Student: The target is an HPt domain-containing protein: MSTIIDETCLENMQSLLGDQFSDTLEFCLTEFERLENEVKMTINSDLEAATRNAHSLKSNAAQFGAMSLSDVAREIEMALLANEVEKAKAEIDNLSEQVVASKSKLQHWITSSV

The starting minibinder is: SYEDMTAAELKEAIKLTKDDIADTKDYIAYLIDLYKEAKEEGDPDAARLKREIKSEKAALKLLKLELAYLKKLRAEAKANGDSDDDD

Co-folded model of the target and the binder:
């Protein structure tokens, strides 16, 4: 699955945040990991919590331009809202791959930007 | 890029950001209601909900900063002669 970062979104956030950009992005990347883990921990036992965590991951990823990660989180959220738990669980490996890949690309973008 | 937008494009971006702020405020209110119910019932989900509320408030803060930045850019675009005089 390809990993898509919206660089225009990142440029806007960098201009907006100035000196706060790097710290804010690092917090966001920590939230990616936390929310992924929460989805995994709750998907078999608490569908409402899993749905909320997928929703939050979708929104947080989109806010910093991690669009492919956001799309996978959205698919998990939609499947859970439809009570299609096995469909949601089938996306968990993709979610994990997207968190790793998107985090790597965002960190590289910081070091490559002037 | 926001910095390349016309005053009219910035006006639209401001509207969309205000909508996102309102939606996020509504979601936080929903989470707060869930938190109060969980706390009253002794549900361990209360701790998770408290953390979710913290995360959503951080996202709301970013949206408010974005709104302020867009308003600044729109004012600058209008000062440089870009008009959005359409209502």
């Amino acid at each position: 699955m390809s990993t898509i970062i919206d660089e225009t979104c990142l440029e806007n956030m960098q201009s907006l945040l100035g000196d706060q950009f790097s710290d804010t992005l690092e917090f966001c990347l920590t939230e990616f990991e936390r929310l992924e883990n929460e989805v995994k921990m709750t998907i078999n036992s608490d569908l409402e919590a899993a749905t909320r965590n997928a929703h939050s991951l979708k929104s947080n990823a989109a806010q910093f331009g991690a669009m492919s990660l956001s799309d996978v989180a959205r698919e998990i959220e939609m499947a859970l809202l439809a009570n299609e738990v096995e469909k949601a669980k089938a996306e968990i490996d993709n979610l994990s791959e997207q968190v790793v890949a998107s985090k790597s690309k965002l960190q590289h973008w910081i070091t490559s930007s002037v | 890029s926001y910095e390349d937008m016309t005053a009219a494009e910035l006006k639209e971006a401001i509207k969309l950001t205000k909508d996102d702020i309102a939606d996020t405020k509504d979601y936080i209110a929903y989470l707060i209601d869930l938190y109060k119910e969980a706390k009253e019932e002794g549900d361990p989900d209360a701790a998770r909900l408290k953390r979710e509320i913290k995360s959503e408030k951080a996202a709301l803060k970013l949206l408010k900063l974005e709104l302020a930045y867009l308003k600044k850019l729109r004012a600058e675009a209008k000062a440089n002669g870009d008009s959005d005089d359409d209502d």

All structures and outcomes here are computed predictions, untested by experiment.

The first step is Y2D. Binder Tyr2, in a loop, rests against target Asn12 and shares a backbone hydrogen bond with it. What happens?

Tutor: The variant is predicted to bind far more weakly, and has no reliable placement on the target. Aspartate probably cannot replace the ring's packing. The starting design remains the template, the best so far, on which each step builds.

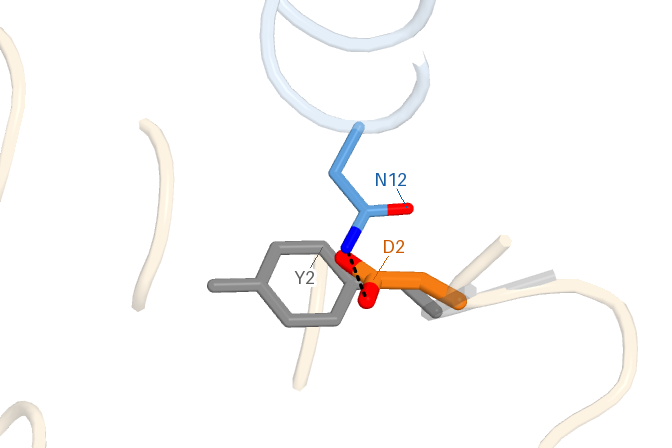
Y2D beside target Asn12, with the old side chain gray, the new one orange and target residues blue. Each close-up shows one of several predicted models, with close polar atoms joined by dashes; the text follows the consensus of the predictions, so the two can differ.

Student: What about A59Y? Binder Ala59, in helix 2, has a backbone hydrogen bond to target Gln63.

Tutor: That mutation is computed to be favorable and joins the template. Tyr59 lies against target Ser59 and Gln63, so the ring likely covers surface that a methyl group cannot reach.

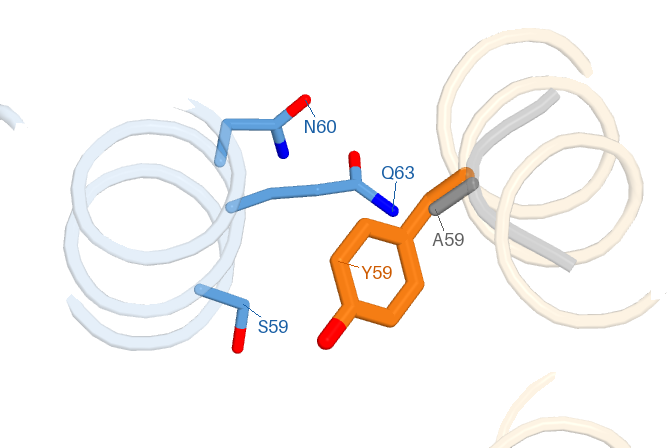
A59Y with target Ser59, Asn60 and Gln63.

Student: Binder Leu62, also in helix 2, touches target Thr24, Gln63 and Phe64. How does L62I fare?

Tutor: Predicted binding is about the same, so the template keeps leucine. Isoleucine meets the same partners, as suits a similarly sized hydrophobic residue. Nearby, binder Leu65 replaces Glu66 against target Leu16.

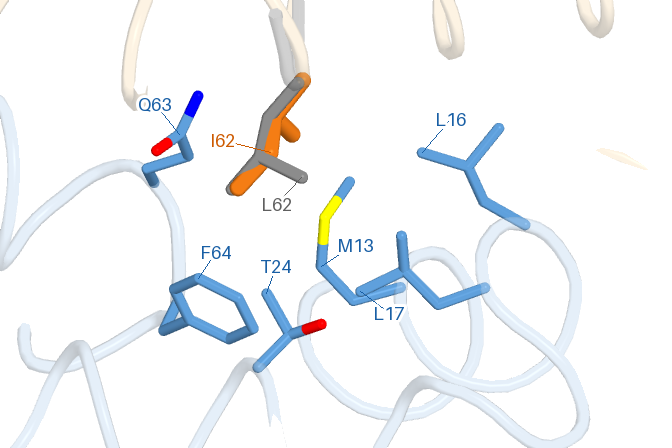
L62I with target Thr24, Gln63 and Phe64.

Student: And S1K? Ser1, at the binder's tip, only grazes target Thr8 and Asn12.

Tutor: It is computed to be neutral and is not kept. Lys1 forms a salt bridge with target Glu11, but an ion pair on a presumably mobile, wet terminus may be worth little.

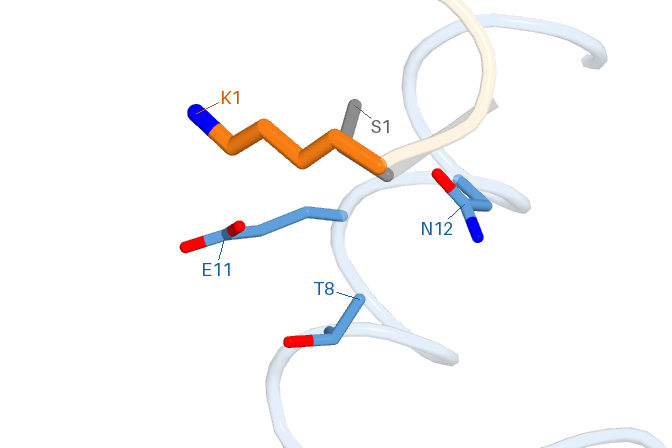
S1K with target Thr8, Glu11 and Asn12.

Student: Glu66, in the binder's helix 2, leans on target Leu16. What does E66L do?

Tutor: The design is predicted to bind far worse, so Glu66 stays. Leu66 hardly reaches target Leu16. Pairing two leucines sounds natural, but glutamate's shape or charge may matter more here.

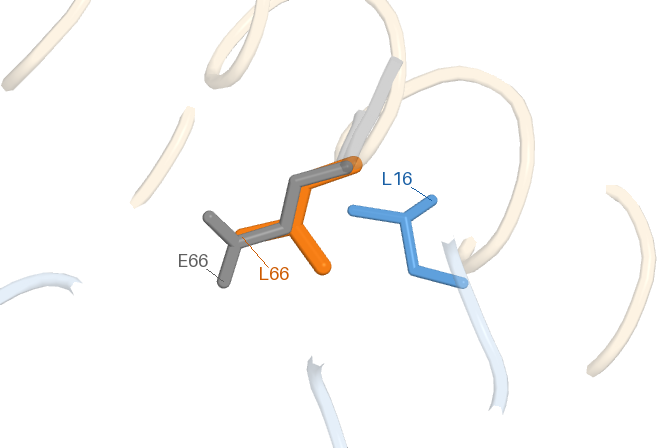
E66L beside target Leu16.

Student: Next come R48V and R51K together, in helix 2. Binder Arg48 forms a salt bridge with target Glu38. Binder Arg51 forms one with target Glu31 and lies against the like-charged target Arg34.

Tutor: The pair is computed to be unfavorable and is dropped. Val48 only brushes target Glu38, and Lys51 keeps just the Arg34 contact. Elsewhere, binder Leu62 and Leu65 gain hydrophobic contacts, while Tyr2 loses its hydrogen bond and Tyr69 leaves target Ser15. The lost salt bridges are the likely cost, though neither mutation is isolated.

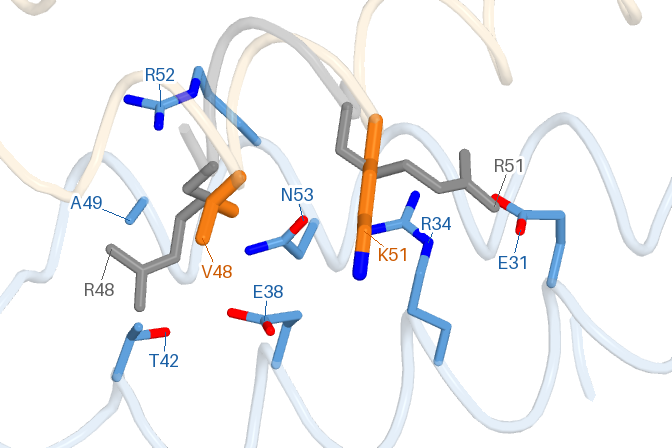
R48V and R51K with target Glu31, Arg34 and Glu38.

Student: What of E52Q with E56D? In helix 2, binder Glu52 makes a salt bridge to target Arg52, and binder Glu56 hydrogen-bonds to target Ser56.

Tutor: This variant is predicted to bind much more weakly, with no dependable bound arrangement, and the template stands. Glutamine removes a charge and aspartate shortens the reach; either or both could be responsible.

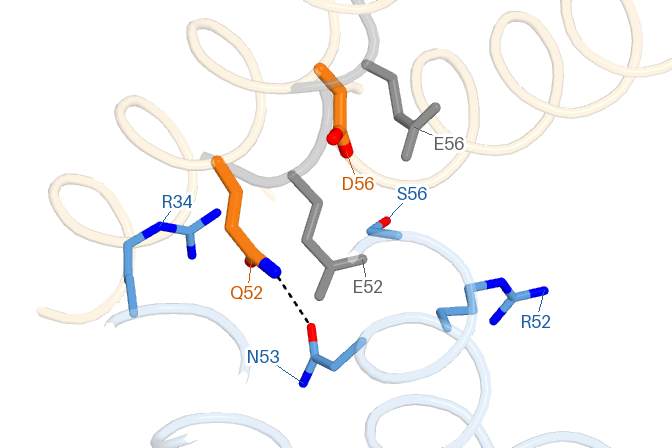
E52Q and E56D with target Arg52 and Ser56.

Student: In helix 1, binder Tyr27 sits against target His55. What follows from Y27A?

Tutor: Little changes in predicted binding, and the template keeps Tyr27. Ala27 makes no lasting contact, but binder Tyr30 now hydrogen-bonds to target Glu48 and binder Leu31 meets target Arg52. These gains may offset losing the ring and binder Tyr69's contact with target Ser15.

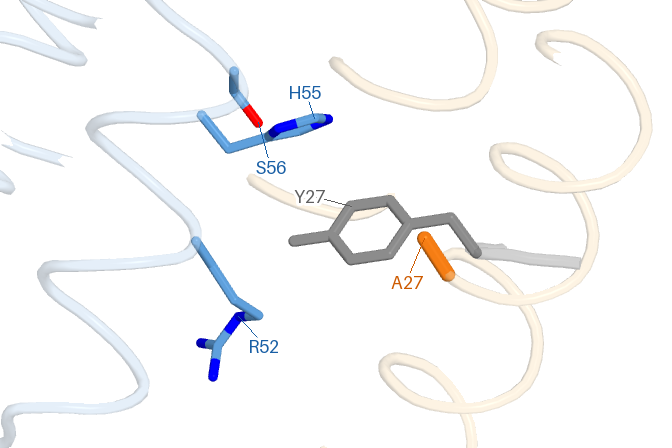
Y27A with target Arg52, His55 and Ser56.

Student: How about S1I plus E3L? In the template, binder Ser1 skims target Thr8 and Asn12, and binder Glu3 skims target Ser15.

Tutor: Together they are computed to be strongly unfavorable, and neither is kept. No trustworthy complex emerges. Such faint original contacts do not explain the loss; perhaps this loop tolerates bulky hydrophobic residues poorly.

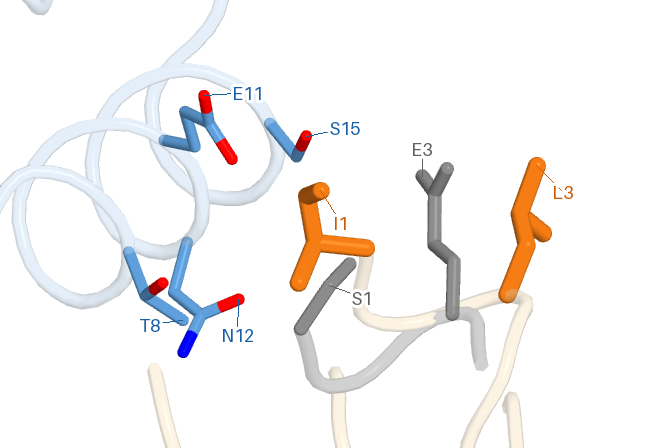
S1I and E3L, laid onto the template's pose, with target Thr8, Asn12 and Ser15.

Student: Back at binder Leu62, against target Thr24, Gln63 and Phe64, what does L62A give?

Tutor: A design predicted to bind far worse, whose position on the target is uncertain. Leucine stays. Since isoleucine is tolerated, the likely problem is lost hydrophobic bulk.

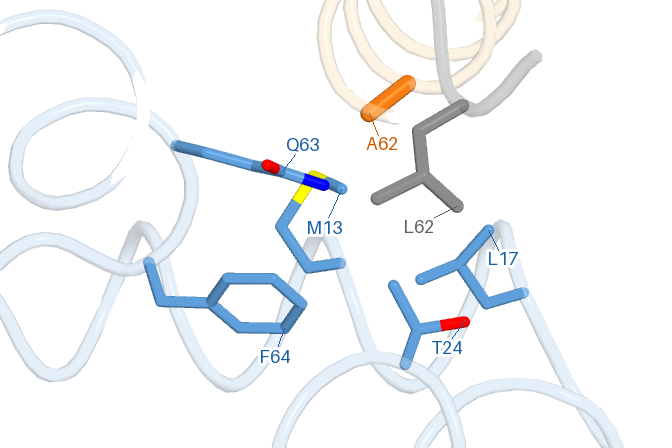
L62A with target Thr24, Gln63 and Phe64.

Student: And E66V, where binder Glu66 touches target Leu16?

Tutor: It is computed to be highly unfavorable and is discarded. Val66 still contacts target Leu16, while binder Leu62 trades target Thr24 for Met13 and binder Tyr69 loses target Ser15. With leucine also costly at 66, glutamate's charge or polarity seems important, although the contacts do not show why.

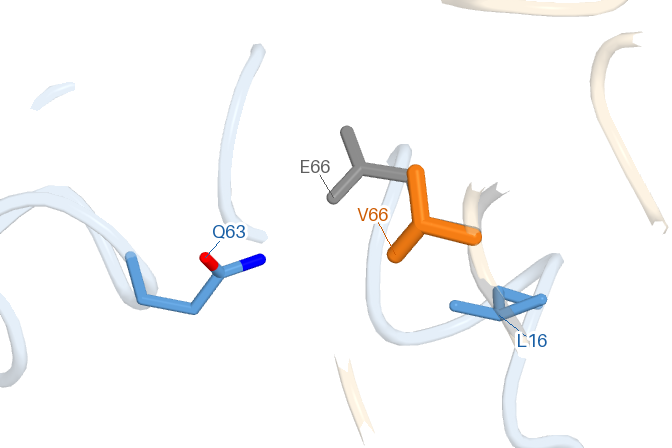
E66V with target Leu16 and Gln63.

Student: Binder Glu56 hydrogen-bonds to target Ser56. What happens with E56R?

Tutor: The binder is predicted to bind far more weakly, so Glu56 remains. There is no convincing docked structure. Arginine is longer, oppositely charged and a hydrogen-bond donor, so it probably cannot fill glutamate's role as an acceptor.

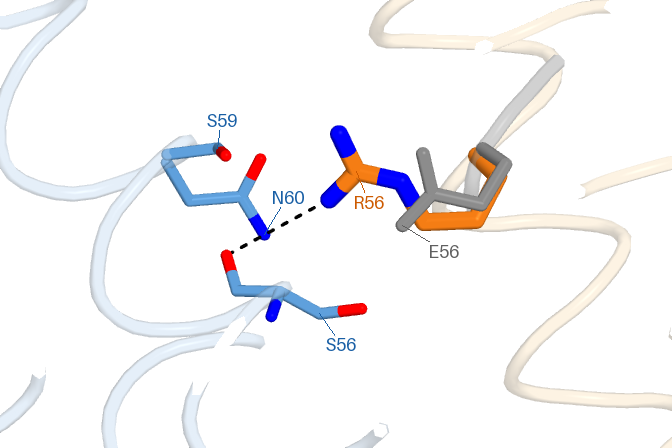
E56R with target Ser56, Ser59 and Asn60.

Student: The next step combines E52M and L62D. Binder Glu52 pairs with target Arg52, and binder Leu62 meets target Thr24, Gln63 and Phe64.

Tutor: The combination is computed to be very unfavorable, leaving the template unchanged. Its binding geometry is unresolved. Methionine cannot form the salt bridge, and aspartate brings charge to a largely hydrophobic patch. Both plausibly hurt, but their shares cannot be separated.

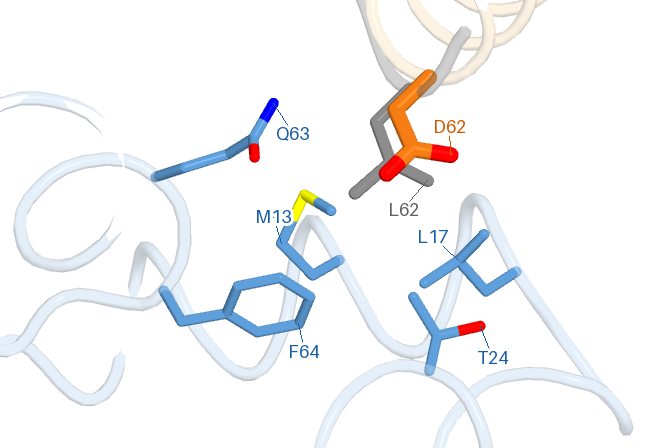
L62D, laid onto the template's pose, with target Thr24, Gln63 and Phe64.

Student: What about Y59A with L65I? Binder Tyr59 covers target Ser59 and Gln63, while binder Leu65, further along helix 2, lightly touches target Leu16 and Leu17.

Tutor: That design is predicted to bind worse and is set aside. Ala59 regains the backbone hydrogen bond to target Gln63, Ile65 settles on target Leu16, and binder Leu62 reaches target Leu17. Given the earlier gain from A59Y, removing the ring is the likely cost, though L65I may contribute.

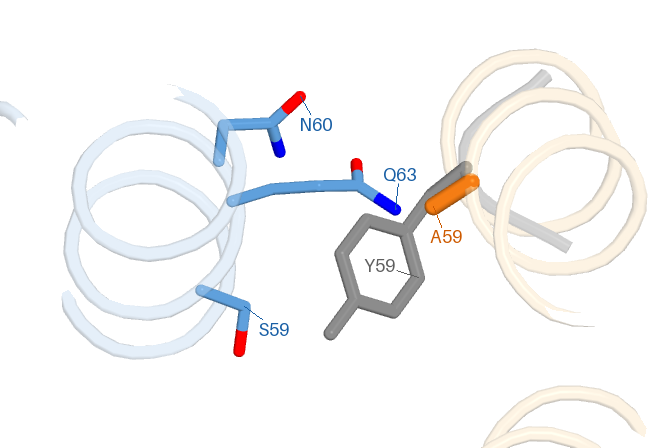
Y59A with target Ser59, Asn60 and Gln63.

Student: And Y27F with L62I? Binder Tyr27 contacts target His55, and binder Leu62 contacts target Thr24, Gln63 and Phe64.

Tutor: This design is predicted to bind more tightly and becomes the template. Phe27 lies against both target Arg52 and His55, while Ile62 keeps target Gln63 and Phe64. Binder Tyr30 gains a hydrogen bond to target Glu48, binder Leu65 replaces Glu66 on target Leu16, and binder Tyr69 leaves target Ser15. L62I alone is neutral, which suggests that removing the hydroxyl lets the ring sit better, alone or in concert with isoleucine.

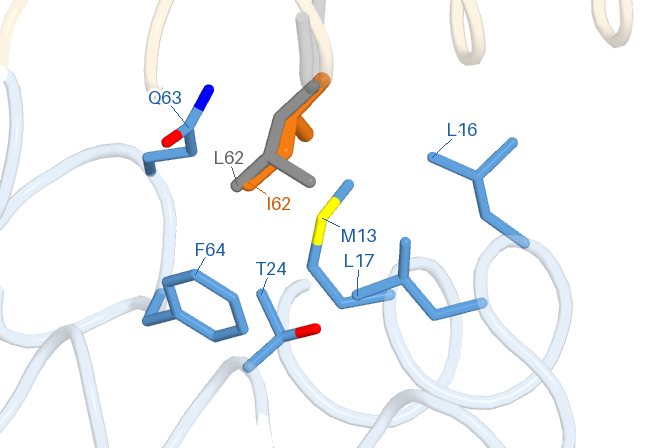
L62I with target Thr24, Gln63 and Phe64.

Student: Binder Glu3 makes only glancing contact with target Ser15. What does E3A do?

Tutor: Predicted binding is essentially unchanged, and Glu3 is retained. Ala3 has no persistent partner, so the glutamate probably contributes little. That hints that the earlier S1I and E3L penalty involves more than losing this charge.

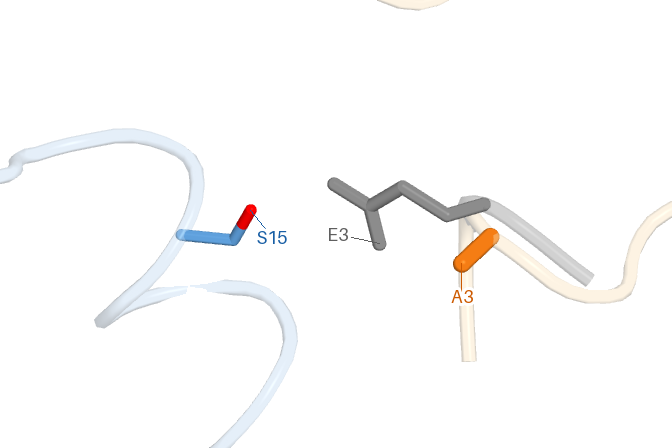
E3A beside target Ser15.

Student: Which design is best overall?

Tutor: The one carrying Y27F, A59Y and L62I. It is predicted to bind far better than the start, with a confidently modelled interface: SYEDMTAAELKEAIKLTKDDIADTKDFIAYLIDLYKEAKEEGDPDAARLKREIKSEKAYLKILKLELAYLKKLRAEAKANGDSDDDD

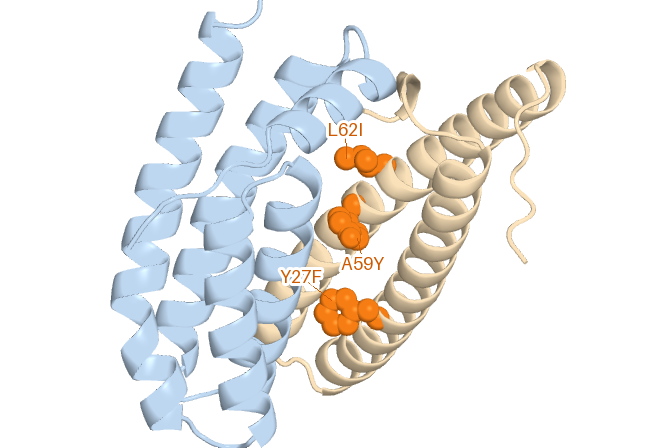
The final complex, with the target pale blue, the binder pale orange and side chains that differ from the start as orange spheres.

Student: So what does this target want from a binder?

Tutor: The predictions favor an interface carried mainly by helix 2. It wants tyrosine at binder position 59, over target Ser59 and Gln63, and leucine or isoleucine at 62, against target Phe64. Binder Leu65 and Tyr69 cover target Leu16.

Along the polar stretch, they favor keeping complementary partners: binder Arg48 with target Glu38, binder Arg51 with target Glu31, binder Glu52 with target Arg52, and binder Glu56 with target Ser56. The evidence for those salt bridges comes only from paired mutations. Outside helix 2, they favor binder Tyr2 on target Asn12 and, alongside Ile62, binder Phe27 on target Arg52 and His55.

In the binder, they argue against aspartate at 2, alanine at 62, arginine at 56, bulky hydrophobic residues at 1 and 3 together, and leucine or valine in place of Glu66, even with a target leucine next door.